Designing a Minibinder for Ribosomal Protein bS18 Alanine N-Acetyltransferase

The target is [ribosomal protein bS18]-alanine N-acetyltransferase from Actinomycetes.

Target sequence: MTVFDALTRADATRCAELEAKLFAGDDPWPARAFLAELDAKHNRYIAARSDGVLVGYAGIARLGRMRPYEYEIHTIGVDPEFQGQGIGRRLLDDMLEFASGGTVFLEVRTDNEPAIALYESAGFVNIGLRKRYYRASGADAYTMQRLPQGGLT

Starting minibinder sequence: RYNPEIDRFLDELRRRLFRYLNGDDDDDIDEDDYRYGFRLMAFKLEDEDGNDFVFVLFQGVEFIIYTEEGETDDEIIARVIKKIAELFV

The two are predicted to dock like this:
């Protein structure tokens, strides 16, 4: 059974291990980057755990001093051995619930077809290409945008 | 996935826009003042035809500015600030 709860400082090393596995050549985040994200006042980071072992993580930054906020999904990662089980979808849904009422941006590698399909299914659209966004690999990224999904009208 | 080591364009745009709107003072400006004092997102992007542009979302208003080959970040930022001034001042 997969449990979703807050990412903590104790998780930083494990997150860095998964980053290196998932994003080799794409400037994977070290443990100190996860710690910095957890220290930021307006970020939300969550973990997915299978039998107590972290198998996924996601994080989003809230920008602006007052509503409507703008948001930036900074990372979503799922252990390759646990992919295909809906964990990425559940992590994304948590981020989007946190970002309710605001515009959300993210960057995704242009050849990551499964992630792009997931984001498109959640209402993200490609707004352009960022050439050589990942320095080590030279890989391009799309910037994707999701407009507010409000029931406020 | 966000890569914080590469793109300083938005930070510089925020800093220069803050100075423009609040006067050209020599006072030290706290990073929190210009990073969180505006609702501002901006990205340097390329469209499907290979044309370079900058996407801007400022205070809920979106616009783009197509850029020319060889334009520097300083020149592009100046054009963005001018456009913001035209729309909001």
């Amino acid at each position: 059974m997969t449990v979703f709860d807050a990412l903590t400082r104790a998780d930083a090393t494990r997150c860095a291990e998964l980053e290196a596995k998932l994003f080799a050549g794409d400037d994977p985040w070290p443990a100190r980057a996860f710690l910095a994200e957890l220290d930021a006042k307006h970020n939300r980071y969550i973990a997915a755990r299978s039998d107590g072992v972290l198998v996924g993580y996601a994080g989003i930054a809230r920008l602006g001093r007052m509503r409507p906020y703008e948001y930036e999904i900074h990372t979503i990662g799922v252990d390759p051995e646990f992919q295909g089980q809906g964990i990425g979808r559940r992590l994304l849904d948590d981020m989007l619930e946190f970002a309710s009422g605001g515009t959300v941006f993210l960057e995704v590698r242009t050849d990551n077809e499964p992630a792009i399909a997931l984001y498109e299914s959640a209402g993200f659209v490609n707004i352009g290409l960022r050439k050589r966004y990942y320095r080590a690999s030279g890989a391009d990224a799309y910037t994707m945008q999701r407009l507010p999904q409000g029931g406020l009208t | 996935r966000y890569n914080p080591e590469i793109d300083r364009f938005l930070d510089e745009l925020r800093r220069r826009l803050f100075r423009y709107l609040n006067g050209d003072d020599d006072d030290d400006i706290d990073e929190d003042d210009y990073r969180y004092g505006f609702r501002l997102m901006a990205f340097k992007l390329e469209d499907e035809d290979g044309n370079d542009f900058v996407f801007v979302l400022f205070q809920g208003v979106e616009f783009i500015i197509y850029t020319e080959e060889g334009e520097t970040d300083d020149e592009i930022i100046a054009r963005v600030i001018k456009k913001i001034a035209e729309l909001f001042v």

All structures and binding effects described here are inferred by computation rather than observed in experiments.

The first design carries the binder mutations D33E and M41F. D33, in a loop, has no stable contact with the target, while M41, in the first strand, rests against target L63 and F105. Predicted affinity is higher, and this becomes the working design. E33 forms a salt bridge with target R65, and F41 adds target E70, Y71 and E72 to the methionine's contacts. The longer acid probably reaches further and the ring fills more space, though their contributions cannot be separated.

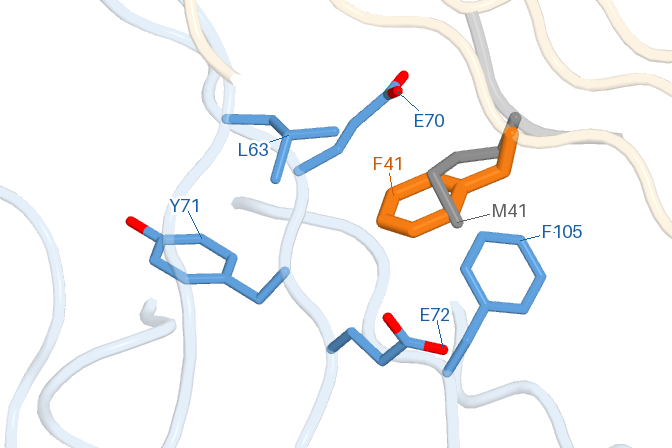
M41F beside target L63, E70, Y71, E72 and F105, with the old side chain in gray, the new one in orange and the target's residues in blue. Here and below, any dashes link polar atoms that lie close in one sampled model; only those that persist from model to model count as bonds in the text.

The next design combines L40G, E46W and E62N. L40 only grazes target L63 and E70. E46 makes a backbone hydrogen bond with target L129 and lies against L129 and K131, while E62, in the third strand, hydrogen-bonds to target Q145. The combination is predicted to be strongly deleterious and is discarded. G40 gains a backbone bond to E70 and W46 keeps the glutamate's contacts, but N62 loses Q145. That loss may matter, as may a flexible glycine within a strand.

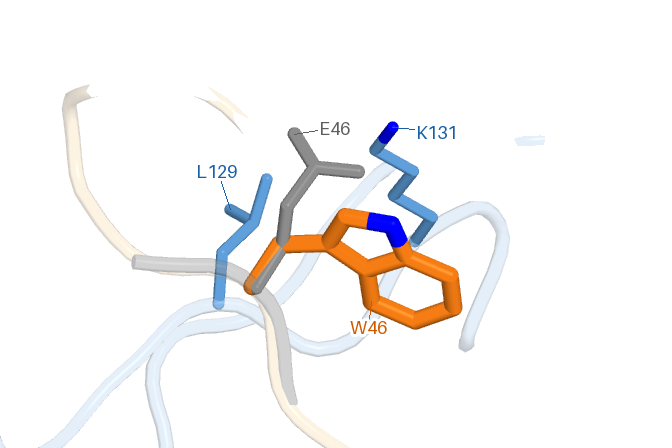
E46W with target L129 and K131.

L45A and Q59Y alter a strand leucine that covers target I127, G128 and R130, and a loop glutamine that brushes target E70. By the model, this design is less likely to bind, so neither mutation is kept. A45 reaches only G128, and Y59 makes little more of E70 than glutamine does. Shortening the leucine probably exposes nonpolar surface without any compensating gain.

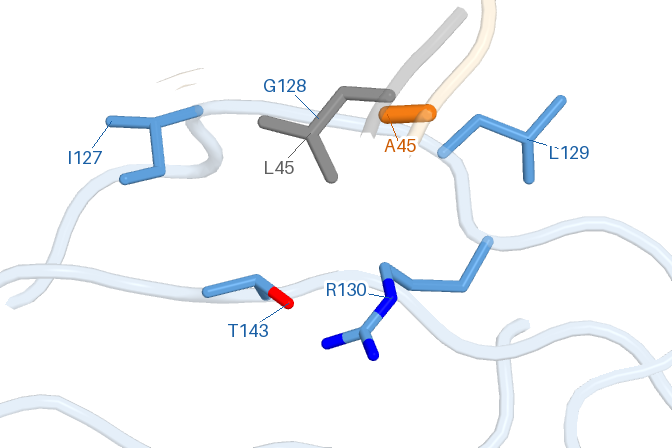
L45A with target I127, G128, L129, R130 and T143.

P4E, D7N and F43M are introduced together. P4 sits against target W29, D7 forms a salt bridge with target R130, and F43, in the first strand, contacts target F105 and T143. Predicted affinity is much lower, and the working design stands. E4 and N7 have no lasting contacts, M43 retains only T143, and the bond from binder N3 to target D27 disappears. Losing a rigid proline, a charge pair and an aromatic contact could each contribute.

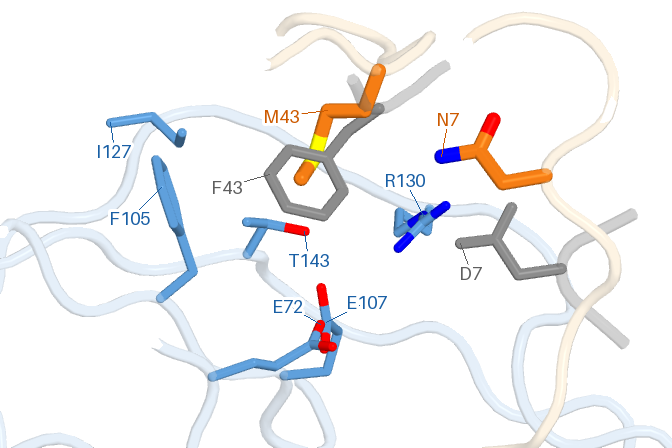
F43M and D7N with target F105, R130, T143 and neighboring residues.

Another design pairs D32S, at a loop residue in marginal contact with target K41, with E46K, at the glutamate beside target L129 and K131. The pair is expected to reduce affinity and is dropped. S32 makes no steady contact, and K46 keeps the backbone bond but no longer rests against L129. Both mutations remove an acid near a target lysine, and K46 may also repel K131.

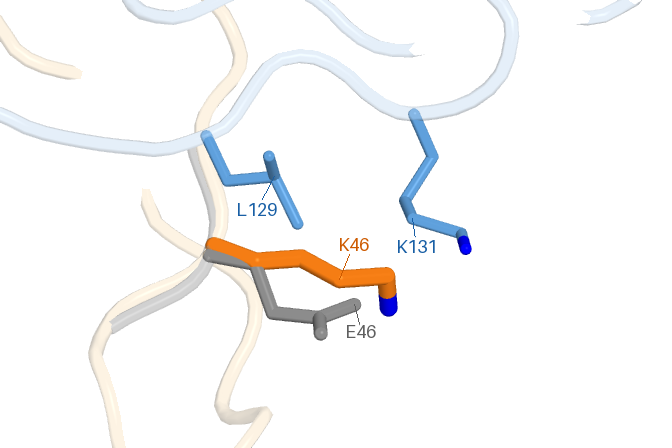
E46K with target L129 and K131.

F41Y adds a hydroxyl to the ring lodged among target L63, E70, Y71, E72 and F105, while Q59D replaces the glutamine at the edge of target E70. This design is predicted to be highly damaging and is set aside. Y41 loses Y71 and E72, D59 contacts nothing consistently, and binder Y36 loses its backbone bond to target G64. The hydroxyl may fit poorly, and an added acid near E70 may be repelled.

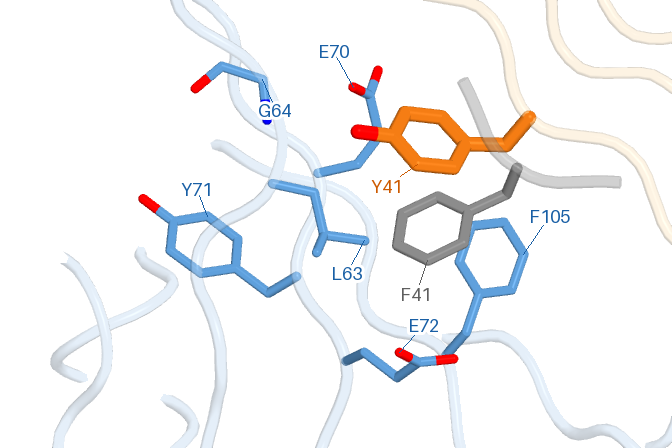
F41Y with target L63, E70, Y71, E72 and F105.

E33D shortens the acid paired with target R65, and L45E puts a charge in place of the leucine on target I127, G128 and R130. The model makes binding far less likely, and neither mutation is retained. D33 scarcely reaches R65. E45 bonds to the backbone of target L129 but gives up I127 and R130. Even with an arginine nearby, a carboxylate seems a poor substitute for leucine here, although the lost salt bridge may share the blame.

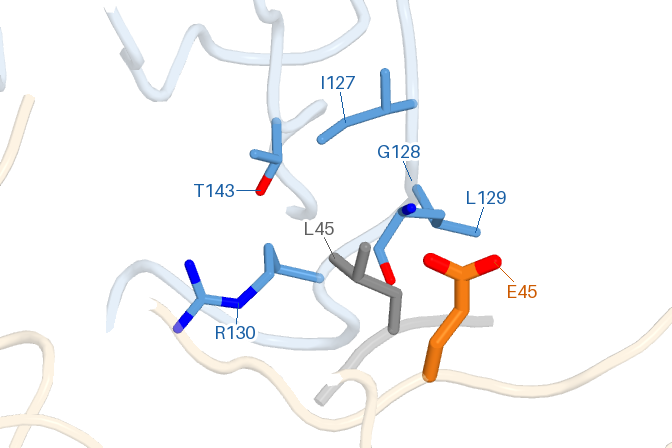
L45E with target I127, G128, L129, R130 and T143.

I6V trims a loop residue lying against target R135, and K44M changes a strand residue that only skims target L129 and R130. The pair is predicted to be about neutral, so the working design is unchanged. V6 contacts both R135 and target Y133, while M44 stays peripheral. These positions appear to allow some variation, presumably because no close interaction is sacrificed.

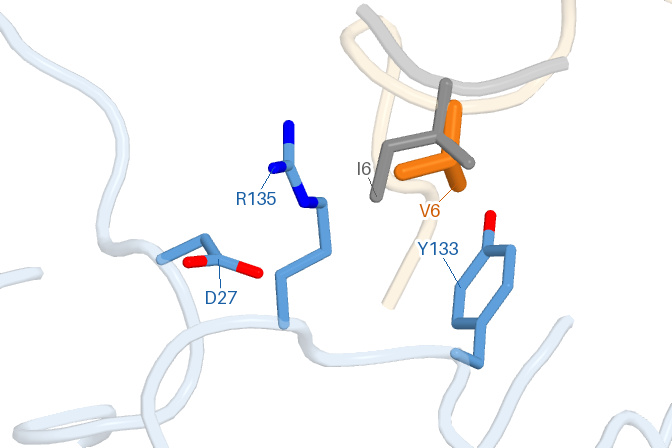
I6V with target D27, Y133 and R135.

The next mutations are N3H and E33W. N3 hydrogen-bonds to target D27 and holds target Y133 through a backbone bond and side-chain contact, while E33 pairs with target R65. Predicted affinity is lower, and the design is not adopted. H3 preserves these interactions, but W33 merely leans on R65, and binder R1 loses its backbone bond to target Y134. The missing charge pair is a plausible cause, as is a disturbance of the N-terminus by the larger histidine.

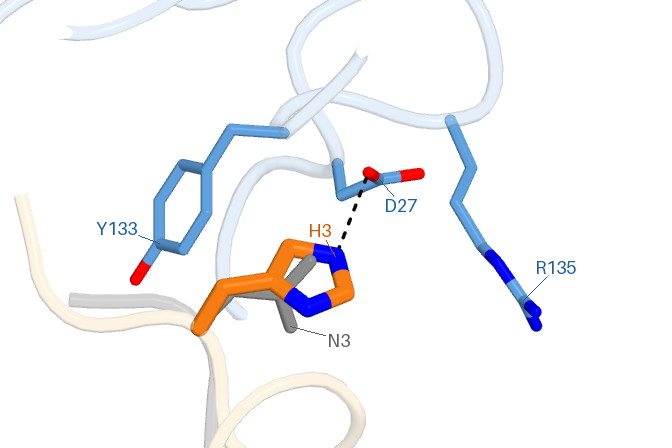
N3H with target D27, Y133 and R135.

Y2D and E62L affect distant parts of the binder. Y2 contacts target W29 and H74 and bonds to both through its backbone, while E62 bonds to target Q145. The mutations are expected to reduce affinity sharply and are rejected. The model cannot place this binder reliably, so there are no new contacts to interpret. Aspartate may be unwelcome near target E72 and E107, and a leucine side chain cannot hydrogen-bond to Q145.

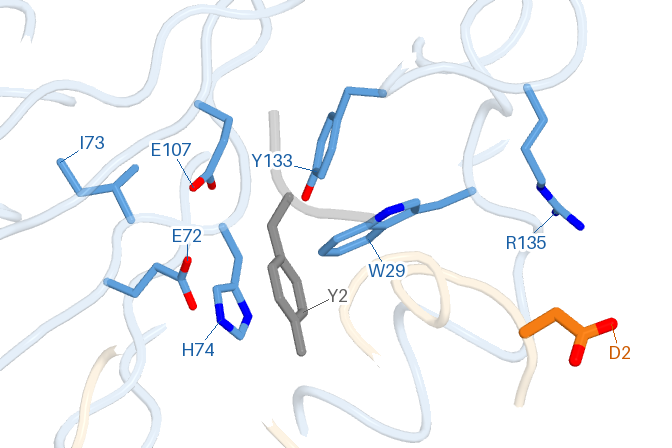
Y2D, laid onto the earlier design's pose, with target W29, E72, H74 and E107.

R39K, F43L and L45F are tested as a set. R39, in a loop, lies along target P68, Y69 and E70, bonding to the P68 backbone and forming a salt bridge with E70. F43 contacts target F105 and T143, and L45 covers target I127, G128 and R130. This design is much less likely to bind, by the model, and is abandoned. Again the binding mode is uncertain. Exchanging the two nonpolar shapes may spoil the strand's fit, but no single mutation can be blamed.

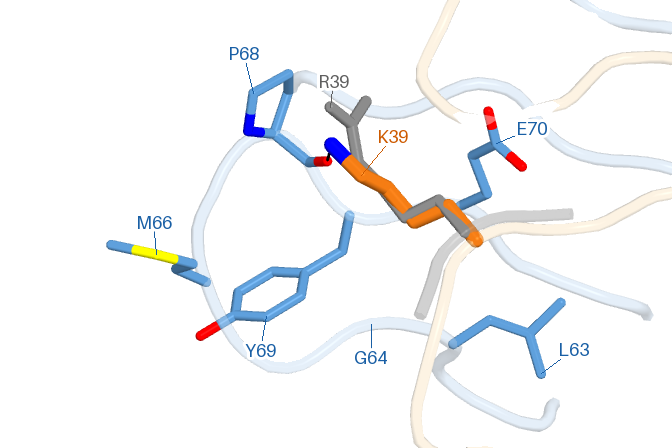
R39K with target P68, Y69, E70 and neighboring residues.

D7T, E33G and F41L replace the acids paired with target R130 and R65 and the ring that spans target L63, E70 to E72, and F105. Predicted affinity falls steeply, leaving the working design in place. Both salt bridges vanish, and L41 misses Y71 and E72, as methionine and tyrosine do. The losses probably add up, and they fit the idea that phenylalanine best matches this site.

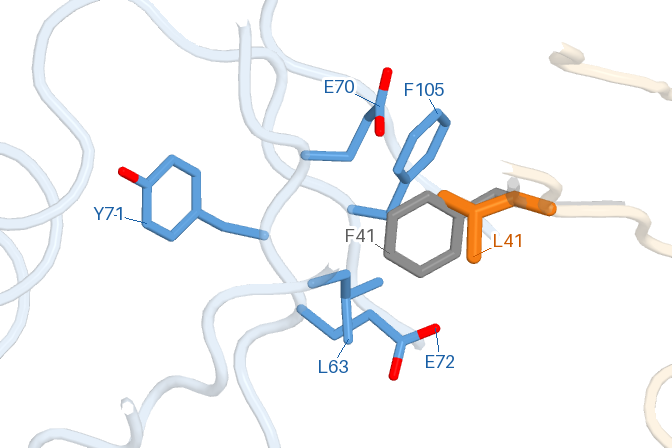
F41L with target L63, E70, Y71, E72 and F105.

Y2N and R39A replace the tyrosine against target W29 and H74 and the arginine that engages target P68, Y69 and E70. The pair is predicted to be beneficial and gives the new working design. N2 keeps both backbone bonds and its contact with H74. A39 touches only E70, while binder Q59 gains a backbone bond to E70 and binder P4 meets target D27. Neither large side chain is essential, and smaller ones may let the backbone settle closer.

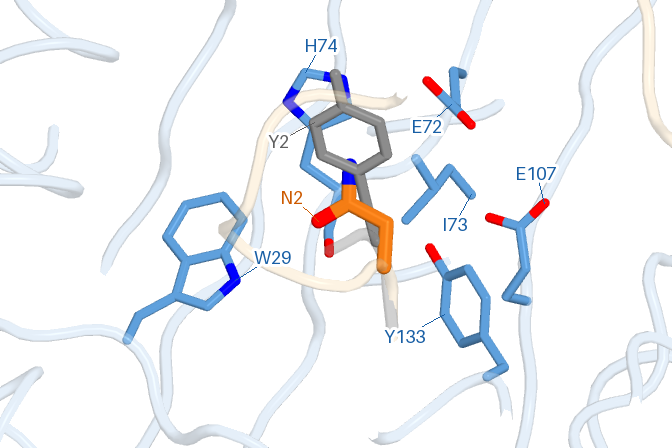
Y2N with target W29, E72, H74 and E107.

N2A, G37F and F38Y follow. N2 bonds to target W29 and H74 through its backbone, G37 does the same with target R65, and F38 lightly touches target L63 and G64. These mutations are expected to enhance affinity, and all are carried into the working design. A2 retains the asparagine's contacts, suggesting that the backbone does most of the work there. F37 keeps a backbone bond and lays its ring against R65, binder Y36 gains target H42, and Y38 remains marginal. The added loop contacts may explain the gain, though no mutation is tested alone.

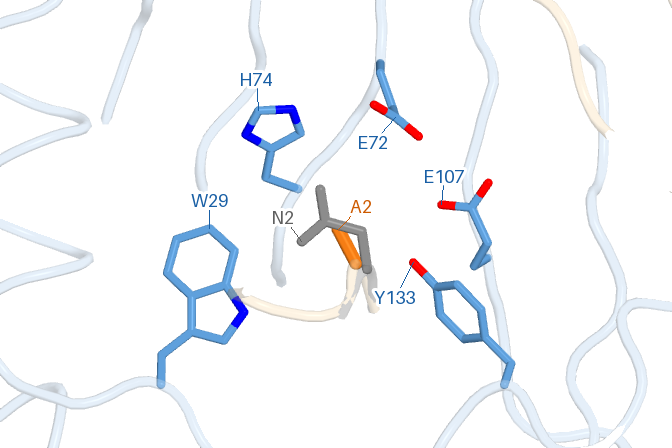
N2A with target W29, E72, H74 and E107.

F43L, at the ring against target F105 and T143, is now paired with G60D, at a loop glycine whose backbone bonds to target E70. The result is predicted to be severely damaging and is not kept. L43 trades F105 for target R130, D60 contacts target P68 in place of the E70 bond, and binder F41 loses target L63. Like methionine, leucine fails to reach F105, and aspartate may distort a loop that suits glycine.

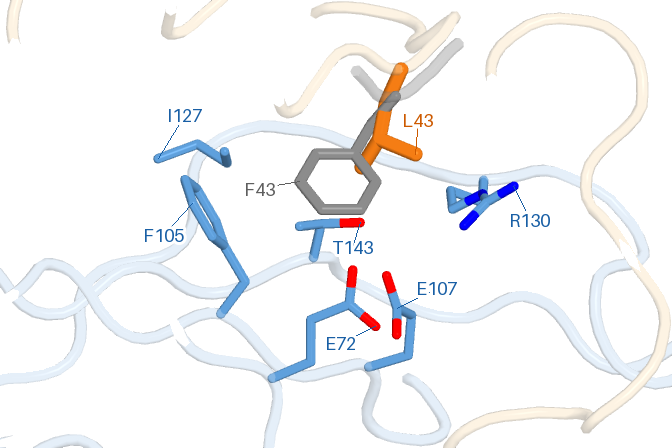
F43L with target F105, R130, T143 and neighboring residues.

F43Y adds a hydroxyl to the same ring on target F105 and T143, and E46D shortens the acid beside target L129 and K131. Predicted affinity is lower, so the working design remains. Y43 keeps the ring's contacts and bonds to target E72, while D46 forms a salt bridge with K131. However, D46 stops resting against L129, and binder L40 and Q59 lose their backbone bonds to target E70. The new polar interactions apparently do not repay these losses.

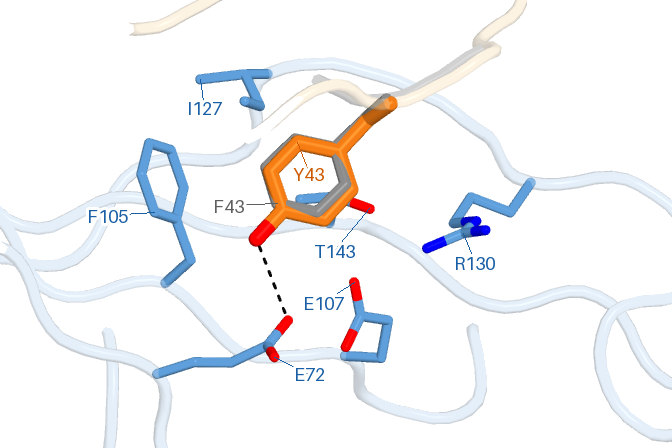
F43Y with target E72, F105, T143 and neighboring residues.

The best design overall is therefore the one completed by N2A, G37F and F38Y. It differs from the start by Y2A, D33E, G37F, F38Y, R39A and M41F, is modelled with a confident interface, and has a much higher predicted affinity.

Final minibinder sequence: RANPEIDRFLDELRRRLFRYLNGDDDDDIDEDEYRYFYALFAFKLEDEDGNDFVFVLFQGVEFIIYTEEGETDDEIIARVIKKIAELFV

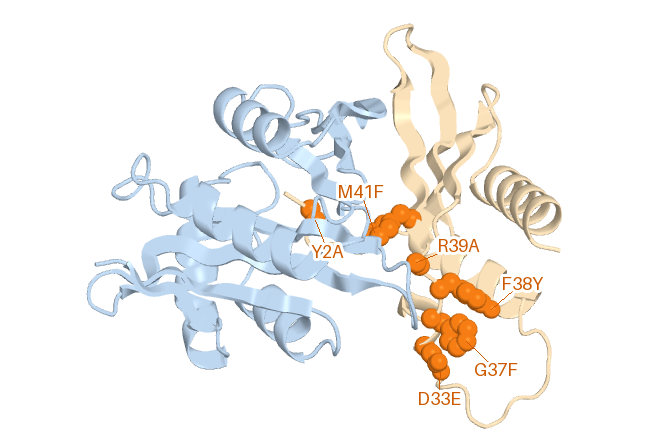
The whole final complex, with the target in pale blue, the binder in pale orange and the side chains that differ from the start as orange spheres.

Since mutations were always made in groups, preferences at single positions are inferences. The predictions favor a nonpolar strand face, with binder F41 between target L63 and F105, F43 on F105 and T143, and L45 on I127 and R130, supported by binder F55 and L57. At the N-terminus, binder R1, never varied, pairs with target E19, a small neutral residue at position 2 allows backbone bonds to W29 and H74, and N3 holds D27 and Y133.

Around this core, the predictions favor binder acids facing the target's basic and polar groups: D7 at R130, E46 beside K131 and E62 at Q145. E33 is also favored, although its salt bridge to R65 is not a steady feature of the final model. The binder loop does well with an aromatic residue at 37 against target R65 and alanine at 39 beside target E70. The predictions argue against shrinking or adding hydroxyls to the rings at binder positions 41 and 43, replacing the leucine at 45, removing the favored acids, and adding acids at 2, 59 or 60, near the target's own glutamates.